Engineer: The target is phosphoribosyl-ATP pyrophosphatase from Methanocella arvoryzae: MADVLDEVYAVIADRKVNPKEGSYTTSLYNHRKGIDKVLEKIGEESTELIIAAKNGGEKEIVSECADLFFHAMVLLAAKDIPFEKIKEEFERRRK

The starting binder is a nanobody: EVQLVESGGGVVQPGGSLRLSCAASGFTFSDYIMYWYRQAAGIERELIASITLGGTTDYVDSVKGRFTISRDNSENTMYLQMNSLRAEDTGLYYCAAMRVDDGPHRIRLYEYWGQGTLVTVSS

A model of the two together, with the target as the first chain:
């Protein structure tokens, strides 16, 4: 059963092969820093999530967590790692 | 205006086959993740099949091996080939579409539904 994270990942992966004008995801793939731009964003969003946990409420925490998840998904797609591999890793950790 | 129109439903015997179509208009079809849902009387709608922008498919276990989802972006149409039909496949079949808009600041999700086409499997 597909969930919303799978749907978001599918679009992220599509933008790699089908660049789209106005797409933030496309701008990350095409950035002059290459993959380092995505890595930079992961660091930034991790910091924003920490700040939200410290100073914000549920809305801010959820928003920053979603931003972090988004950029992690861009990293996976950039490296040709299917999102399913993350699910498989958690399944592997079952006792 | 965004429209999804299902067709191809009907009455069929157990073991038979049907092919459903979902014709889309009013949007860029190739930008959408497409879905088939079904609803039997008295039950919540059940997602049964999906197909991504890139053509990757997924199915609920009860239809794997019997149903095949496909899409033809040049015809703005999604299909569901239904083989080896069973009585429990009886229901109203809906197509749905989801667009993920990854614009400059925020991901937005847009969802659209058809009106459904009836499939009856009876002996």
């Amino acid at each position: 059963m597909a969930d919303v994270l799978d749907e978001v990942y599918a679009v992220i992966a599509d933008r790699k092969v089908n660049p789209k004008e106005g797409s933030y995801t496309t701008s990350l793939y095409n950035h002059r820093k290459g993959i380092d731009k995505v890595l930079e964003k992961i660091g930034e969003e991790s910091t924003e999530l920490i700040i939200a946990a410290k100073n914000g409420g549920e809305k801010e925490i959820v928003s920053e967590c979603a931003d972090l998840f988004f950029h992690a998904m861009v990293l996976l797609a950039a490296k040709d790692i299917p999102f399913e591999k993350i699910k498989e890793e958690f399944e592997r950790r079952r006792k | 205006e965004v429209q999804l129109v299902e067709s191809g439903g009907g009455v069929v015997q157990p073991g038979g086959s049907l092919r459903l179509s979902c014709a889309a208009s009013g949007f860029t079809f190739s930008d959408y993740i497409m879905y088939w849902y079904r609803q039997a009387a008295g039950i919540e709608r059940e997602l049964i099949a999906s197909i991504t922008l890139g053509g990757t498919t997924d199915y609920v276990d009860s239809v794997k091996g019997r149903f095949t989802i496909s899409r033809d972006n040049s015809e703005n149409t999604m299909y569901l080939q239904m083989n080896s039909l069973r009585a429990e496949d009886t229901g109203l079949y809906y197509c749905a579409a989801m667009r993920v808009d990854d614009g400059p600041h925020r991901i937005r999700l847009y969802e659209y539904w058809g009106q459904g086409t009836l499939v009856t499997v009876s002996s």

How does it sit?

Analyst: Every structure and outcome here is a computed prediction, with nothing measured in an assay. Numbering runs sequentially along each chain rather than by an antibody scheme.

In the binder's CDR3, D102 forms a salt bridge with target R15, hydrogen bonds with S23 and T25, and a backbone-to-backbone hydrogen bond with Y24. Binder I33, Y35 and M98 gather around target E7, while V100 and I107 cover the target's hydrophobic V11 and F70. Binder D31, L47, T52 and L53 meet target K20, M1, A10 and D14, respectively.

Engineer: Taking that as the baseline, what about swapping the binder's D to Y at position 58 and L to I at 109?

Analyst: The pair is expected to hurt. D58 only grazes target M1 and A2, as L109 does V8. L109 also skims target V4. The new design has no reliable placement, so the cause is unclear.

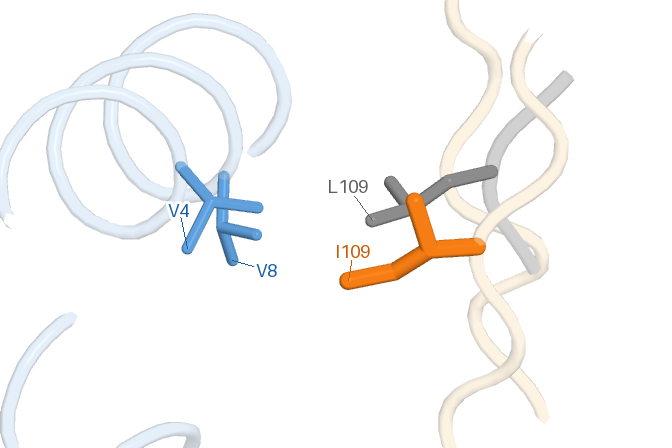
L to I at position 109 near target V4 and V8, with the old side chain gray, the new one orange and target residues blue. Only one of the repeated predictions is pictured each time, with dashes for its possible hydrogen bonds; the text follows the consensus of the predictions, so the two can differ.

Engineer: L to P at position 53, with P to S at 104?

Analyst: This design is predicted to bind more tightly and becomes the baseline. P53 loses most of the contact with target D14, and S104 brushes Y24 instead of G22. Binder Y37 replaces L47 against target M1 and hydrogen-bonds to A2's backbone, while binder H105 settles against Y24. The benefit may come from that rearrangement.

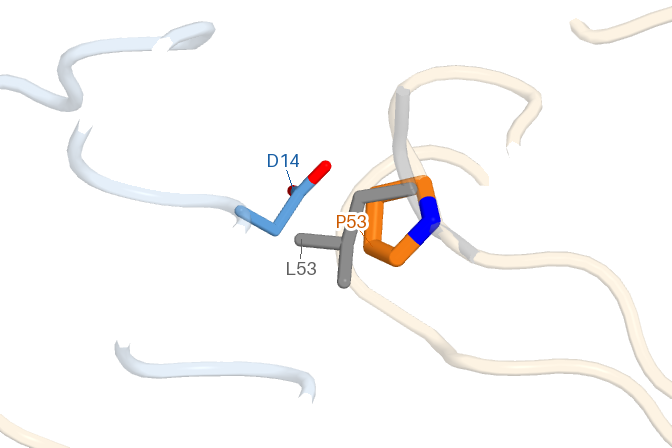
L to P at position 53 beside target D14, with the old binder laid onto the new pose.

Engineer: How about I to V at position 33, H to F at 105 and I to W at 107?

Analyst: They are predicted to destabilize the complex severely. In the baseline, I33 meets target V11, H105 meets Y24 and D67, and I107 meets V8 and F70. No dependable pose remains. Tryptophan may be too bulky, but its effect isn't isolated.

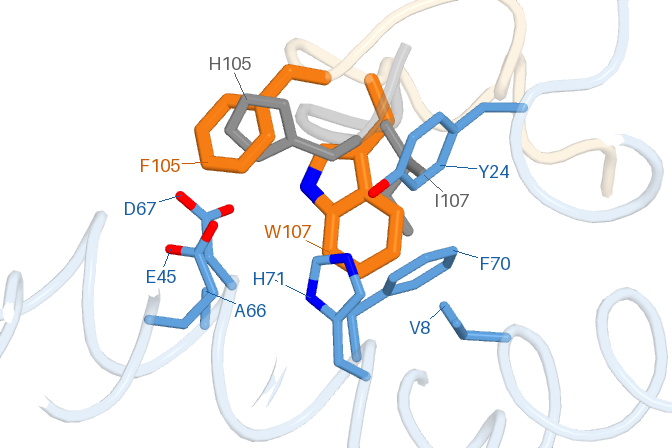
H to F at position 105 and I to W at 107, amid target residues including V8, Y24, D67 and F70.

Engineer: G to S at positions 54 and 103, plus I to V at 107?

Analyst: That is expected to hurt, with some doubt, so the baseline stays. S54 keeps a hydrogen bond to target D14 and adds one to N18. However, the shorter V107 holds F70 but loses V8, and binder R106 stops resting against target D67. Lost packing may outweigh the added bond.

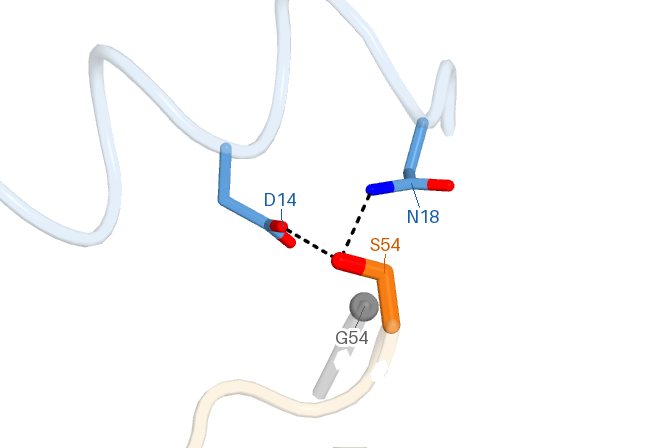
G to S at position 54, with target D14 and N18.

Engineer: What about P back to L at position 53?

Analyst: Leucine is predicted to stabilize the complex and is kept. It lies against target V11 and D14, which apparently outweighs losing binder I33's contact with V11 and Y37's bond to A2. Only S104 now differs from the start, so the earlier gain points to serine.

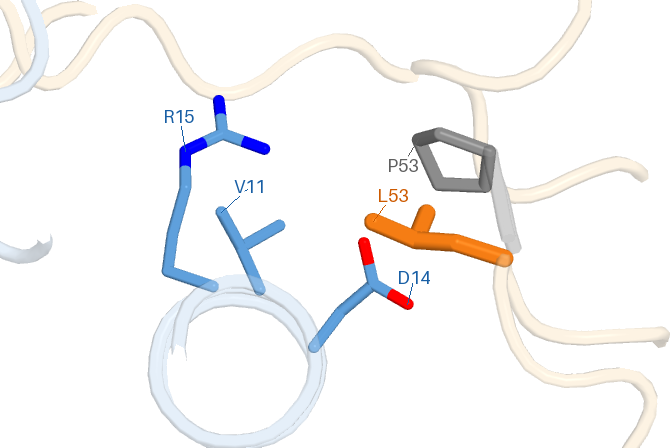
P to L at position 53, with target V11, D14 and R15.

Engineer: M to L at position 98, with G to S at 103?

Analyst: These swaps are predicted to be advantageous, and both join the baseline. L98 rests on target E7 as methionine does, and position 103 still only skims G22 and Y24. The contacts don't explain the gain.

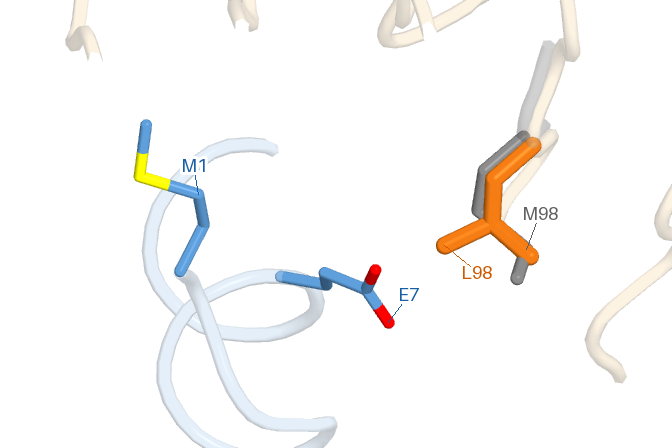
M to L at position 98, with target M1 and E7.

Engineer: And S back to P at position 104?

Analyst: Weaker binding is predicted, so serine stays. Either residue hardly reaches target Y24, and the design even gains contacts, from binder Y37 to target M1 and H105 to E45. Proline's restricted backbone may suit this loop less well.

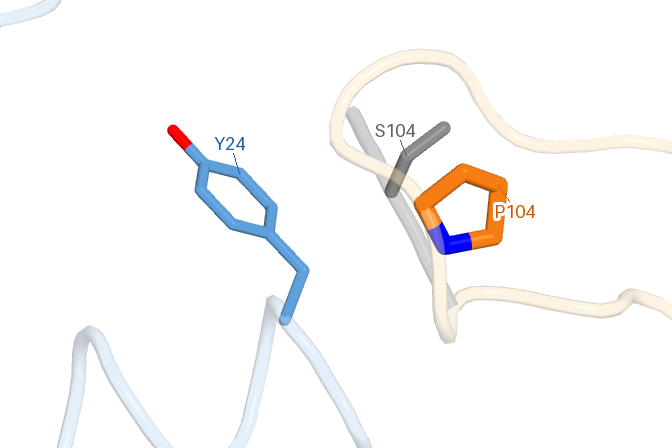
S to P at position 104 beside target Y24.

Engineer: What does G to S at position 54 do alone?

Analyst: It is predicted to be tolerated, without benefit, and isn't kept. Both residues only graze target D14. Binder Y35 gains packing against E7 and D58 bonds to M1's backbone, but L53 loses V11, perhaps an even trade.

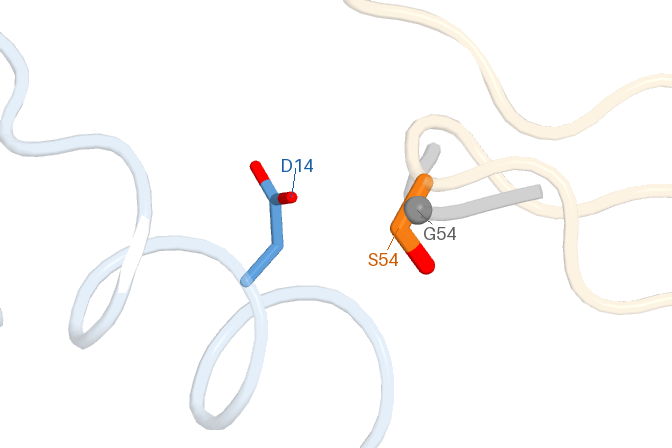
G to S at position 54 beside target D14.

Engineer: S to E at position 104, with R to H at 106?

Analyst: The prediction is that this probably binds more weakly, and the baseline stands. Position 104 stays peripheral. R106 hydrogen-bonds to target S63 and forms salt bridges with E64 and D67, whereas H106 merely brushes S63 and D67. Shorter and mostly neutral, histidine seems a poorer partner for that acidic patch.

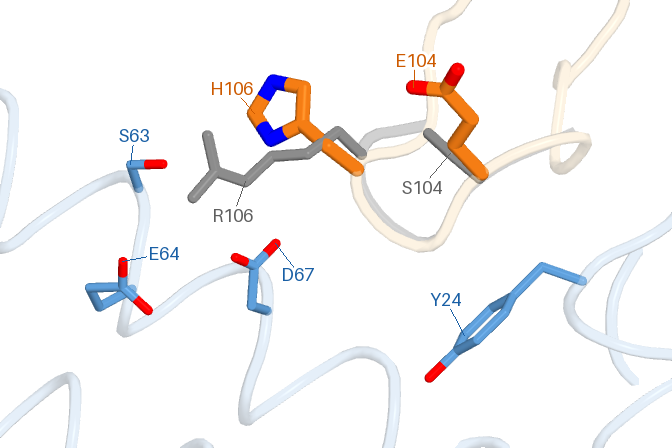
R to H at position 106 and S to E at 104, with target Y24, S63, E64 and D67.

Engineer: D to H at position 102 and S to L at 103?

Analyst: Together they are predicted to be very damaging. S103 contributes little contact, but D102 ties target R15 to the S23 to T25 stretch. The design has no trustworthy pose, plausibly because histidine lacks the negative charge that arginine favors.

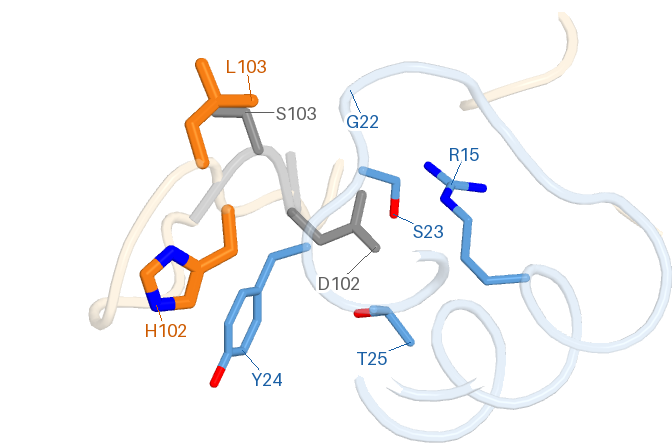
D to H at position 102 and S to L at 103, with target R15 and G22 through T25.

Engineer: L to I at position 53, L to H at 98 and D to Q at 102?

Analyst: This design is expected to bind far more weakly. The baseline has L53 against target V11 and D14, L98 against E7, and D102 paired with R15. With the swaps, no placement is convincing. Glutamine can hydrogen-bond but cannot form that salt bridge, though any of the three could contribute.

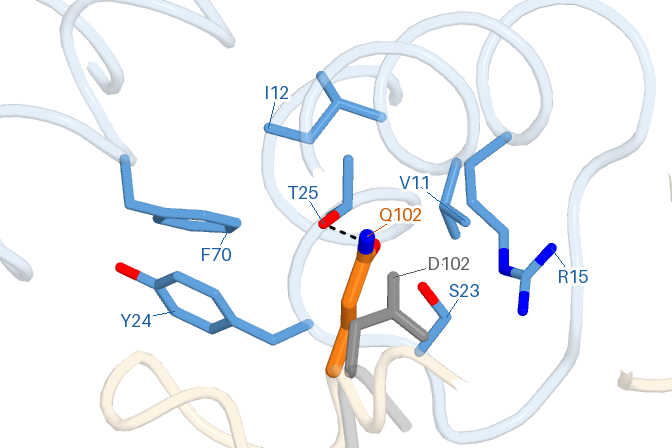
D to Q at position 102, amid target residues including R15, S23, Y24 and T25.

Engineer: D to E at position 102, with S to L at 103?

Analyst: They are predicted to destabilize the complex greatly. Yet E102 keeps the salt bridge to target R15 and the hydrogen bonds, and L103 still skims G22 and Y24, so the contacts offer no explanation. Glutamate's extra carbon may strain the loop, or leucine may be unsuitable at 103.

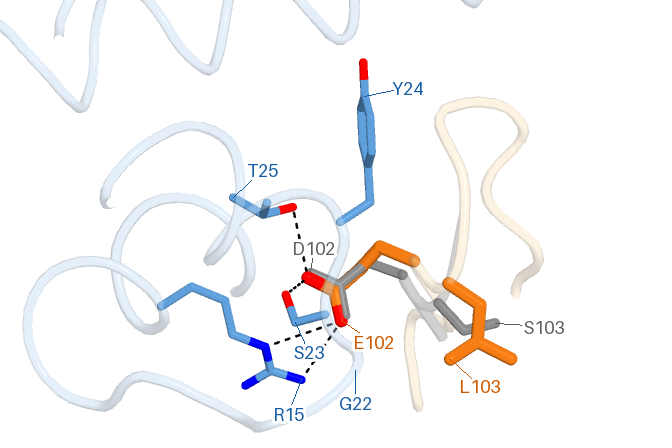
D to E at position 102 and S to L at 103, with target R15 and G22 through T25.

Engineer: V to L at position 100?

Analyst: That swap is expected to hurt. Leucine keeps valine's contact with target V11 and adds V8, so lost contact isn't the explanation. The compact, branched valine may simply fit better against this helix.

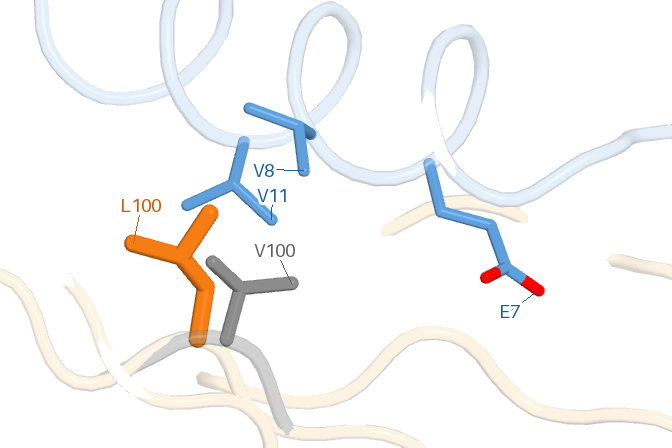
V to L at position 100, with target E7, V8 and V11.

Engineer: L to F at position 53, H to F at 105 and I to M at 107?

Analyst: The design is predicted to bind more weakly. F53 adds target R15 to its contacts, M107 adds V11, and F105 keeps Y24 and D67. Meanwhile target E7 loses its hydrogen bond from binder Y35 and its packing with I33. The new side chains may shift the binder unfavorably around E7.

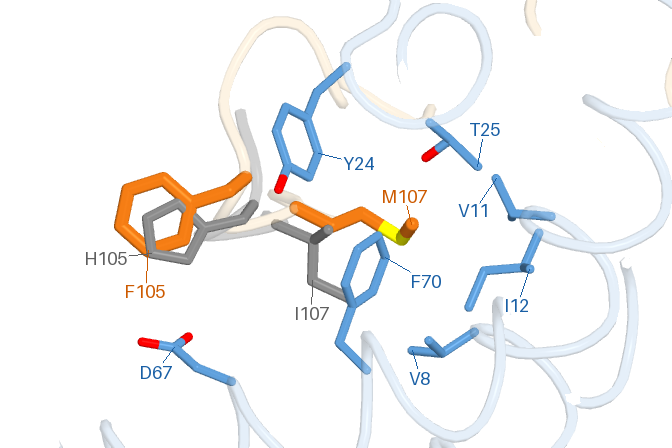
H to F at position 105 and I to M at 107, amid target residues including V8, V11, Y24, D67 and F70.

Engineer: I to L at position 33, H to P at 105 and R to E at 108?

Analyst: These are expected to help, and all three enter the baseline. L33 stays against target E7, while P105 keeps Y24 but gives up D67. Neither residue at 108 has a lasting target contact, and binder L109 now rests on V8. Proline might steady the loop, but no single swap can be credited.

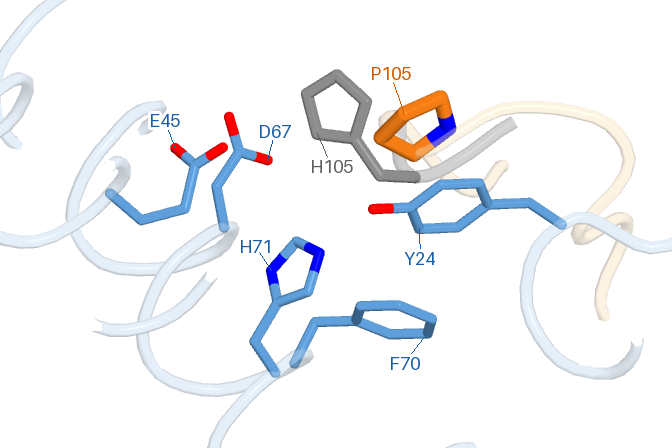
H to P at position 105, with target Y24, E45, D67, F70 and H71.

Engineer: F to I at position 29, L to N at 33 and G to S at 54?

Analyst: The combination is predicted to be damaging. Position 29 stays off the target, and 54 still grazes D14. N33 trades packing against target E7 for a hydrogen bond to its backbone, while binder D31 and L109 lose packing against K20 and V8. A polar side chain may be a poor exchange for leucine here.

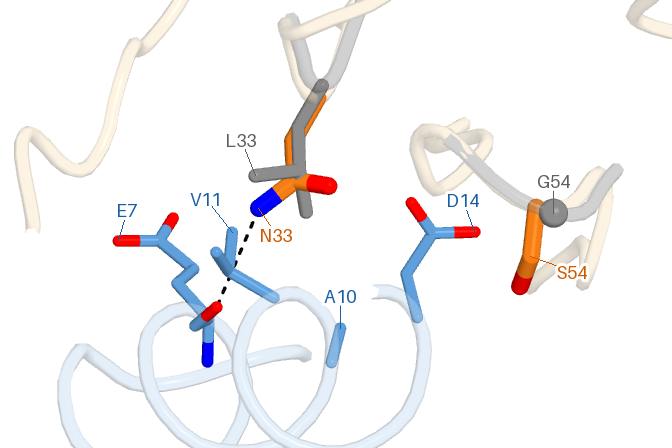
L to N at position 33 and G to S at 54, with target E7, A10, V11 and D14.

Engineer: R to Y at position 99, with E to D at 111?

Analyst: Predicted binding is essentially unchanged, so the baseline stays. Unlike arginine, Y99 hydrogen-bonds to target K20, but binder D31 loses its packing there and its salt bridge with R15, which may cancel the gain. Position 111 has no persistent contact either way.

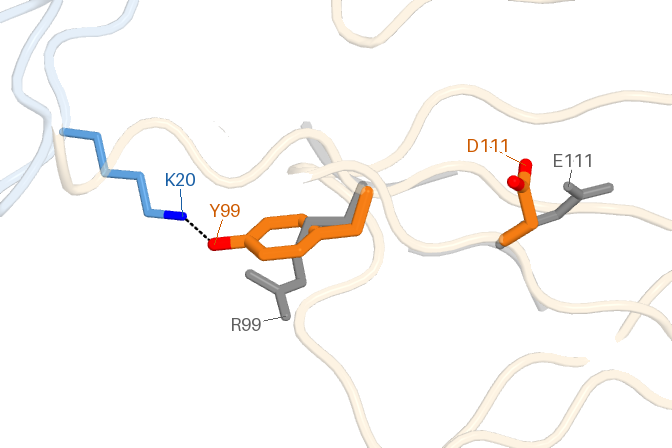
R to Y at position 99 and E to D at 111, with target K20.

Engineer: Which design comes out best overall?

Analyst: The one carrying L33, L98, S103, S104, P105 and E108, which has a confidently modelled interface and is predicted to bind far more tightly than the start: EVQLVESGGGVVQPGGSLRLSCAASGFTFSDYLMYWYRQAAGIERELIASITLGGTTDYVDSVKGRFTISRDNSENTMYLQMNSLRAEDTGLYYCAALRVDDSSPRIELYEYWGQGTLVTVSS

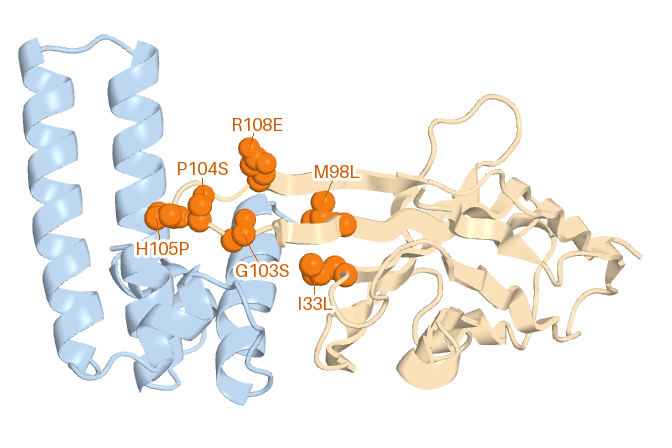
The whole final complex, with the target pale blue, the binder pale orange and side chains that differ from the start as orange spheres.

Engineer: What does this target want from a binder?

Analyst: The predictions favor matched charges around moderately sized hydrophobic side chains. Binder D102 serves target R15 and S23 through T25, R106 pairs with E64 and D67, and D31 meets R15 and K20. For packing, they favor binder L33 and L98 on target E7, alongside Y35's hydrogen bond, then L53 and V100 on V11, and I107 on V8 and F70. Serine is preferred to proline at binder position 104, although proline is accommodated at 105, against target Y24.

They argue against enlarging V100 and, from combined swaps only, against replacing D102, probably R106, or adding aromatic bulk at 53, 105 and 107. Extra contacts alone don't ensure tighter predicted binding.